# Editing a minibinder against an enterobacterial immunoglobulin-binding regulator

The binder covers a mixed surface on the immunoglobulin-binding regulator of Enterobacteriaceae. Strands and loops present nonpolar side chains, arginines cluster to one side, and a helical stretch near the target's C-terminus completes the site. The binder has 63 residues, arranged as two helices joined by a loop.

Target sequence: MLPEDIVHSLADWLSKMNDLEKIAALNSLQRFIHYHGPFRNEPVGCVQWIPAECVIANDYNPNTISPVERKILELSLLQDGFTQPIVVTVGRAEELHYHVMDGYQRYLLSQKPLLRKRLRGHIPVTIIRPQDDAIFSLMAAVTREQVIINTK

Starting binder sequence: SKRERVIAAAKAVLKYAEKFKKLVKKNGSDGDRRNLNPEEEVVYDKLFDAKHDFIVERDYAAQ

All structures and binding effects here are model predictions, so experiments might show something different. Each design is compared with the parent sequence, meaning the best one so far.

## Design 1: p.Lys51Tyr

Lys51, in the binder's second helix, lies against target Val90 and Leu138. Replacing it with tyrosine is computed to be favorable, and the edit is carried forward. Tyr51 keeps those partners and adds target Leu96 and Val142, while contacts elsewhere shift. An aromatic ring probably suits this nonpolar patch better than a flexible, charged chain.

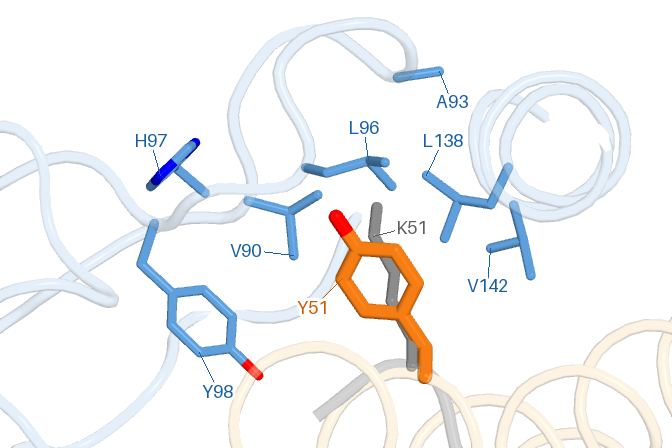
The p.Lys51Tyr edit, with the old side chain gray, the new one orange, and target residues including Val90, Leu96, Leu138 and Val142 blue. Here and below, any dashes link polar atoms that lie close in one sampled model; the description keeps to bonds found in a majority of the models.

## Design 2: p.Phe54Leu

One turn along, leucine replaces binder Phe54, which touches target Leu96, Val142 and Glu145. The design scores above the parent sequence and takes its place. Leu54 meets target Leu96 and Thr143, and binder Leu14 shifts from target Met139 to Ala140 and Arg144. The smaller side chain may let the target's C-terminal helix settle differently against the binder.

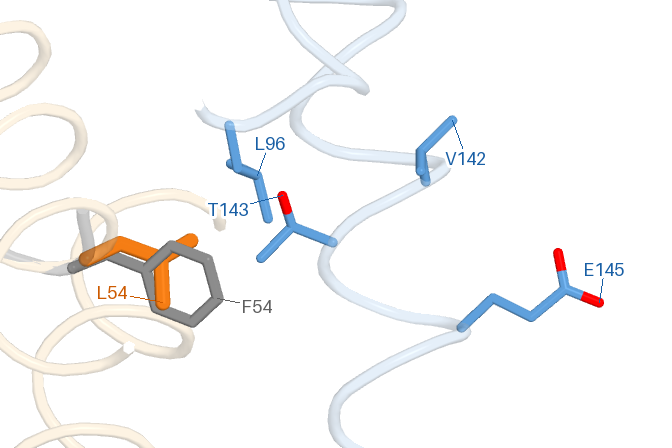
The p.Phe54Leu edit with target Leu96, Val142, Thr143 and Glu145.

## Design 3: p.Phe48Ala

Binder Phe48, in the second helix, sits among target Val90, Ile127, Arg129 and Pro130. Trimming it to alanine is expected to hurt greatly, so phenylalanine stays. Ala48 reaches only target Arg129. A methyl group probably leaves empty much of the space that the ring fills.

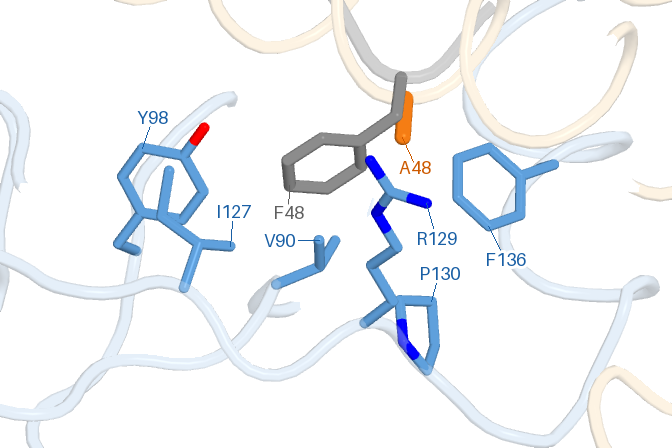
The p.Phe48Ala edit with target Val90, Ile127, Arg129 and Pro130.

## Design 4: p.Asp59Val

Near the end of the second helix, valine replaces binder Asp59, which rests on target Pro51 and Cys54, close to the negatively charged Glu53. This design outperforms the parent sequence in silico and succeeds it. Val59 keeps the old contacts and also lies against target Glu53. The gain plausibly comes from removing charge repulsion while offering a nonpolar surface.

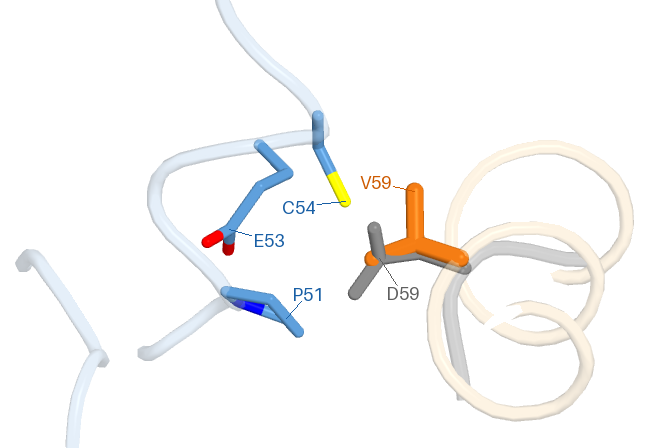
The p.Asp59Val edit beside target Pro51, Glu53 and Cys54.

## Design 5: p.Phe48Met

Methionine takes the place of binder Phe48, which now contacts target Val90, Ile127, Arg129, Pro130 and Met139. The edit is computed to be unfavorable and is dropped. Met48 retains only target Pro130. Together with the alanine result, this suggests that nonpolar character is insufficient here without the ring's breadth.

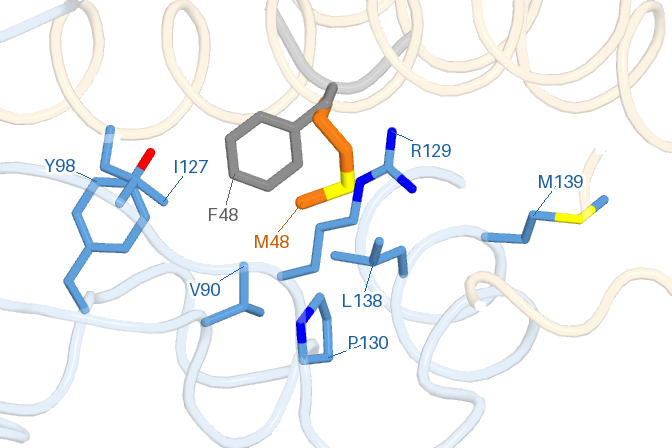
The p.Phe48Met edit among target Val90, Ile127, Arg129, Pro130 and Met139.

## Design 6: p.Tyr51Lys

Binder Tyr51 now touches target Ala93, Leu96 and Met139 and hydrogen-bonds to the Ala93 backbone. With lysine restored, the design scores below the parent sequence, so tyrosine remains. Lys51 still meets target Leu96 and Met139 and bonds to the Glu95 backbone, but loses Ala93. The replacement hydrogen bond apparently cannot make up for the ring's fit.

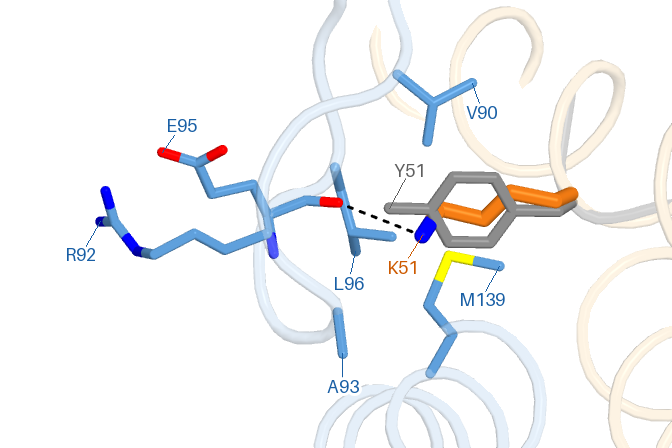
The p.Tyr51Lys edit with target Ala93, Glu95, Leu96 and Met139.

## Design 7: p.Ile55Phe

Binder Ile55, in the second helix, nestles against target Cys54, Leu96, His97 and Tyr98. Phenylalanine here underperforms in silico and is not kept. Phe55 loses target Cys54, binder Phe48 loses target Val90 and Met139, and binder Tyr51 gives up its hydrogen bond. The bulkier ring may push its neighbors out of position.

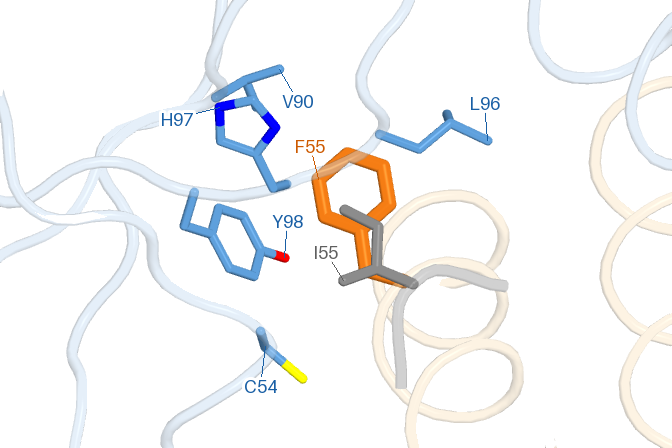
The p.Ile55Phe edit with target Cys54, Leu96, His97 and Tyr98.

## Design 8: p.Ile7Val

In the first helix, binder Ile7, which touches target Asn150, is shortened to valine. The design scores about level with the parent sequence, which is retained. Val7 contacts target Asn150 and Thr151. Against these polar neighbors, the missing carbon seems to matter little.

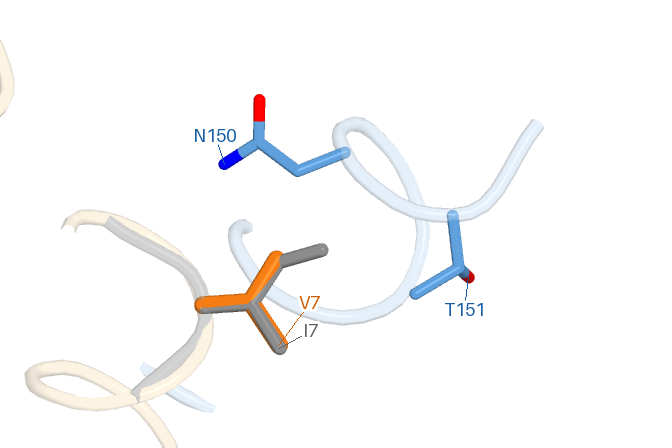
The p.Ile7Val edit beside target Asn150 and Thr151.

## Design 9: p.Leu14Ile

Binder Leu14, also in the first helix, leans on target Ala140, Thr143 and Arg144. Switching to its isomer isoleucine is computed to be roughly neutral, and leucine stays. Ile14 has no lasting target contact, while binder Glu41 gains a salt bridge to target Arg40. Either leucine's contacts contribute little or changes elsewhere offset their loss.

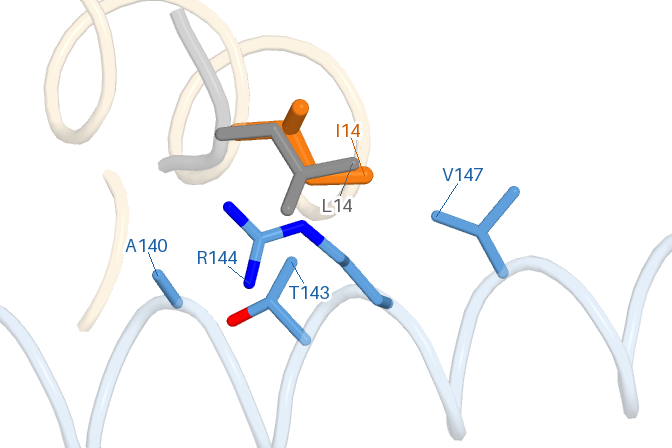
The p.Leu14Ile edit with target Ala140, Thr143, Arg144 and Val147.

## Design 10: p.Asp49Pro

Proline replaces binder Asp49, a second-helix residue that forms salt bridges with target Arg31 and Arg129 and a hydrogen bond with Tyr35. The edit is expected to hurt and is set aside. Pro49 makes no persistent contact, and binder Asp45 loses its bridge to target Arg40. Proline both removes the charge and tends to distort helices, and this design cannot separate those effects.

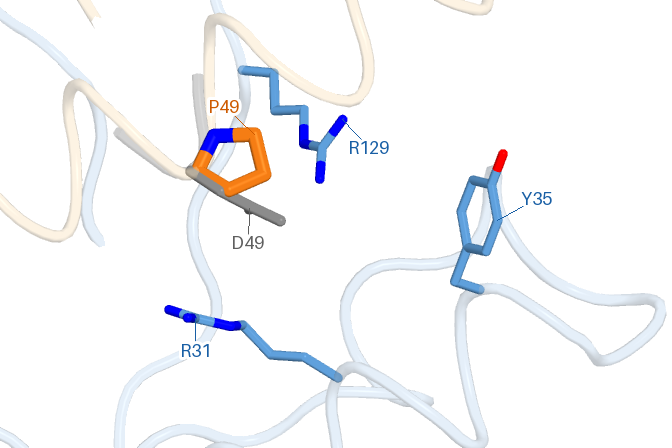
The p.Asp49Pro edit with target Arg31, Tyr35 and Arg129.

## Design 11: p.Arg34Met

Arg34, in the binder's loop, only grazes target Gln131. Methionine performs about equally in silico and is not adopted. Met34 finds no stable partner on the target, suggesting that this position lies outside the working interface.

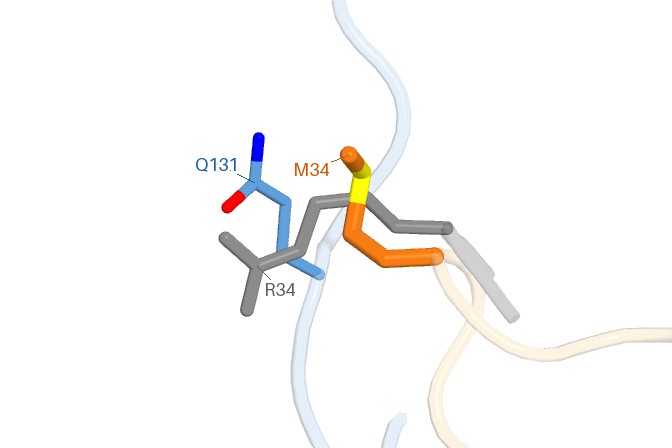
The p.Arg34Met edit near target Gln131.

## Design 12: p.Glu41Gln

Early in the second helix, binder Glu41 has marginal contact with target Arg40. Changing it to uncharged glutamine is expected to make little difference, and the parent sequence stands. Gln41 merely brushes target Arg40 and Arg129. A charge so loosely engaged probably contributes little.

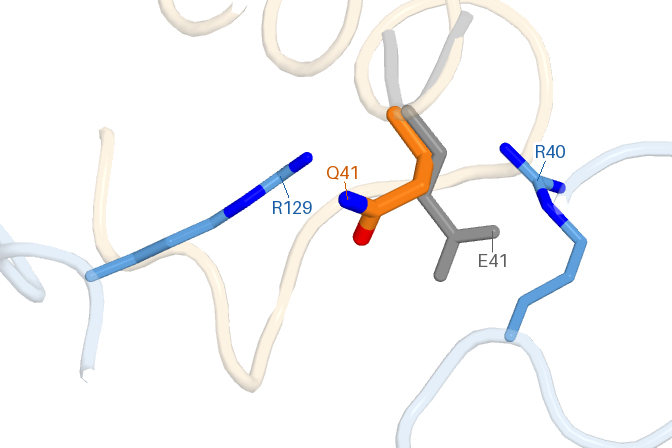
The p.Glu41Gln edit near target Arg40 and Arg129.

## Design 13: p.Ile55Lys

Lysine replaces binder Ile55 amid target Cys54, Leu96, His97 and Tyr98. The design scores below the parent sequence and is discarded. Lys55 hydrogen-bonds to the target's Glu95 backbone and keeps Leu96 and Tyr98, but loses Cys54 and His97. A long, charged chain probably fills this space less well than a compact, branched one.

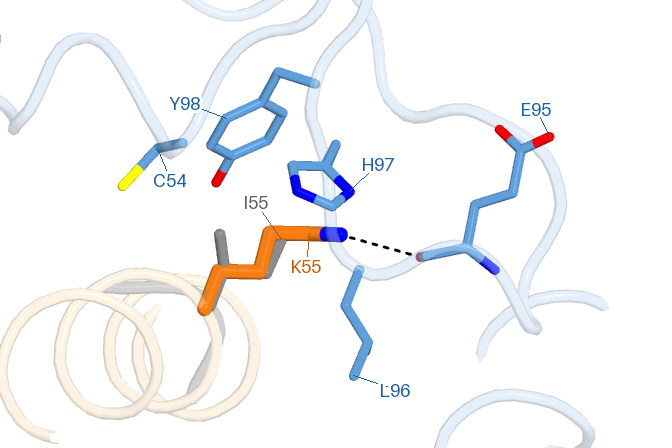
The p.Ile55Lys edit with target Cys54, Glu95, Leu96, His97 and Tyr98.

## Design 14: p.Ile55Trp

The same binder isoleucine, between target Cys54 and the Leu96 to Tyr98 stretch, becomes tryptophan. This is computed to be unfavorable, so Ile55 remains. Trp55 touches target Cys54, His97 and Tyr98 and bonds to the Cys54 backbone, but loses Leu96. Binder Tyr51 also parts from target Ala93. As with phenylalanine and lysine, a larger side chain seems to fit poorly.

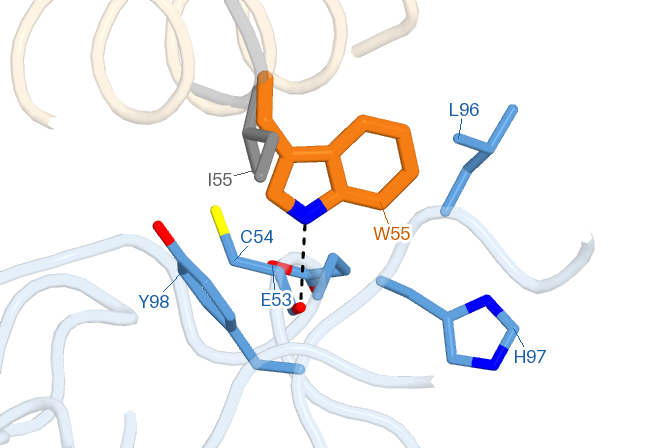
The p.Ile55Trp edit among target Cys54, Leu96, His97 and Tyr98.

## Design 15: p.Leu14Lys

Lysine replaces binder Leu14, which faces target Ala140, Thr143 and Arg144. The design scores on a par with the parent sequence and is not carried forward. Like isoleucine, Lys14 holds no consistent target contact. This strengthens the inference that leucine's packing here adds little to predicted binding.

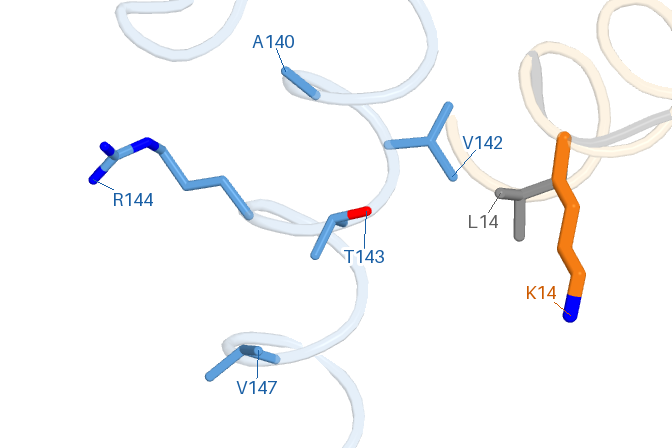
The p.Leu14Lys edit with target Ala140, Thr143 and Arg144.

## Design 16: p.Asp32Glu

Binder Asp32, a loop residue that skims target Gln131, is lengthened to glutamate. The edit is computed to be about neutral and is left out. Glu32 comes near the like charge of target Asp132 without evident cost, perhaps because water screens the repulsion.

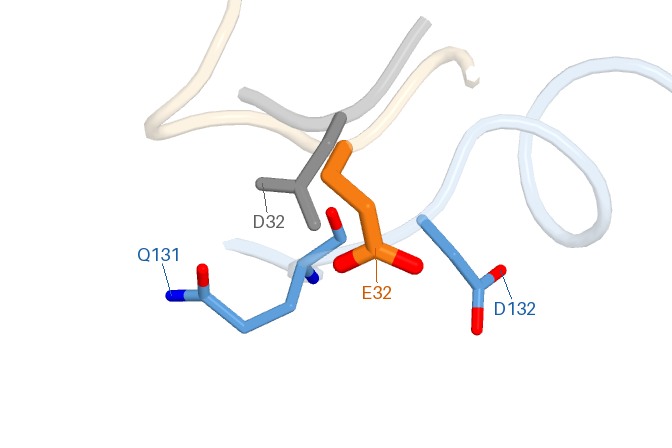
The p.Asp32Glu edit near target Gln131 and Asp132.

## Design 17: p.Tyr44Phe

Binder Tyr44, in the second helix, contacts target Arg129 and Phe136 and hydrogen-bonds to the Pro130 backbone. Phenylalanine, which lacks the hydroxyl, is expected neither to help nor to hurt, so tyrosine stays. Phe44 keeps only target Phe136. The lost hydrogen bond may be worth little because its partners can bond to water instead.

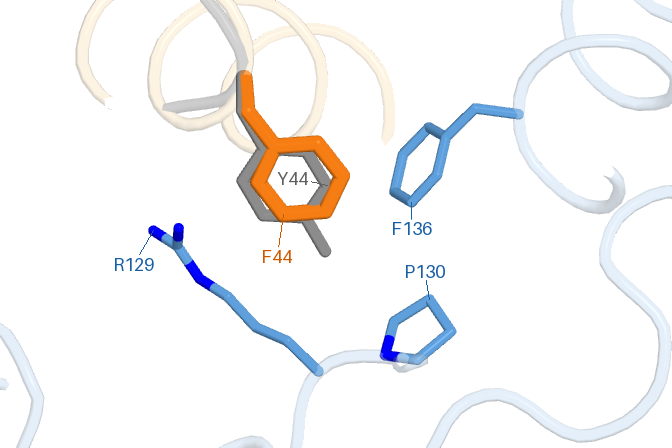
The p.Tyr44Phe edit with target Arg129, Pro130 and Phe136.

## Design 18: p.Arg33Gln

Glutamine replaces the binder's loop residue Arg33, which lies against target Arg129 and shares a backbone-to-backbone hydrogen bond with Gln131. The design roughly matches the parent sequence in silico and is not adopted. Gln33 has only glancing contact with target Arg40, Asn41, Arg129 and Pro130. Binder Glu41 gains a salt bridge to target Arg40 as binder Asp49 loses its bridge to target Arg129, and these changes may cancel.

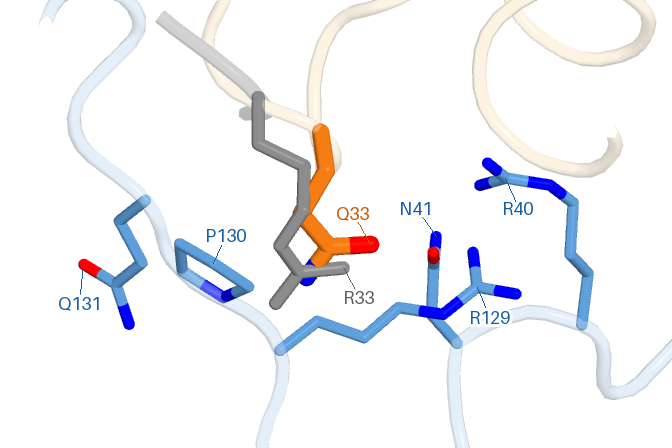
The p.Arg33Gln edit near target Arg40, Asn41, Arg129, Pro130 and Gln131.

## The best design: p.Lys51Tyr/p.Phe54Leu/p.Asp59Val

Design 4, which carries all three retained edits, is the best of the series. It scores far above the starting binder, and its interface is predicted with confidence.

Final binder sequence: SKRERVIAAAKAVLKYAEKFKKLVKKNGSDGDRRNLNPEEEVVYDKLFDAYHDLIVERVYAAQ

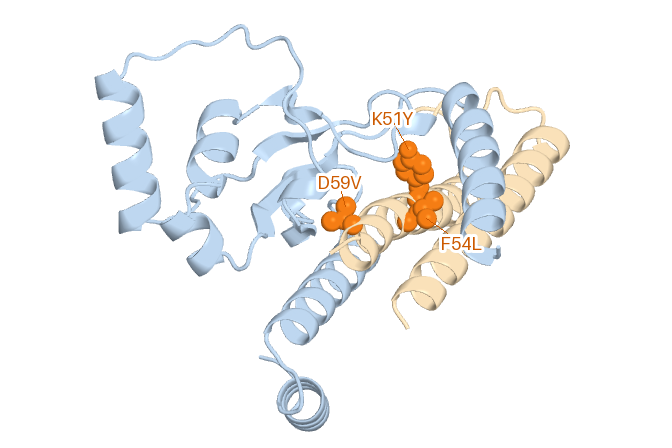
The whole final complex, with the target pale blue, the binder pale orange, and side chains that differ from the start as orange spheres.

## What this target wants from a binder

The predictions favor an interface carried by the binder's second helix. They prefer a broad aromatic ring at position 48, against target Val90, Ile127 and Pro130, and compact, branched isoleucine at 55, between target Cys54 and Tyr98. Beside target Leu96, they favor tyrosine over lysine at binder position 51 and leucine over phenylalanine at 54.

Charge appears to matter where it is closely engaged. Binder Asp49 pairs with target Arg31 and Arg129, although it is compared only with proline. At binder position 59, next to target Glu53, nonpolar valine is preferred to aspartate.

The edits tried at binder positions 7, 14, 32, 33, 34, 41 and 44 leave predicted binding about the same. The changes to avoid, according to the predictions, are removing the ring at 48, placing proline at 49, putting lysine at 51, enlarging or charging 55, and leaving a negative charge at 59.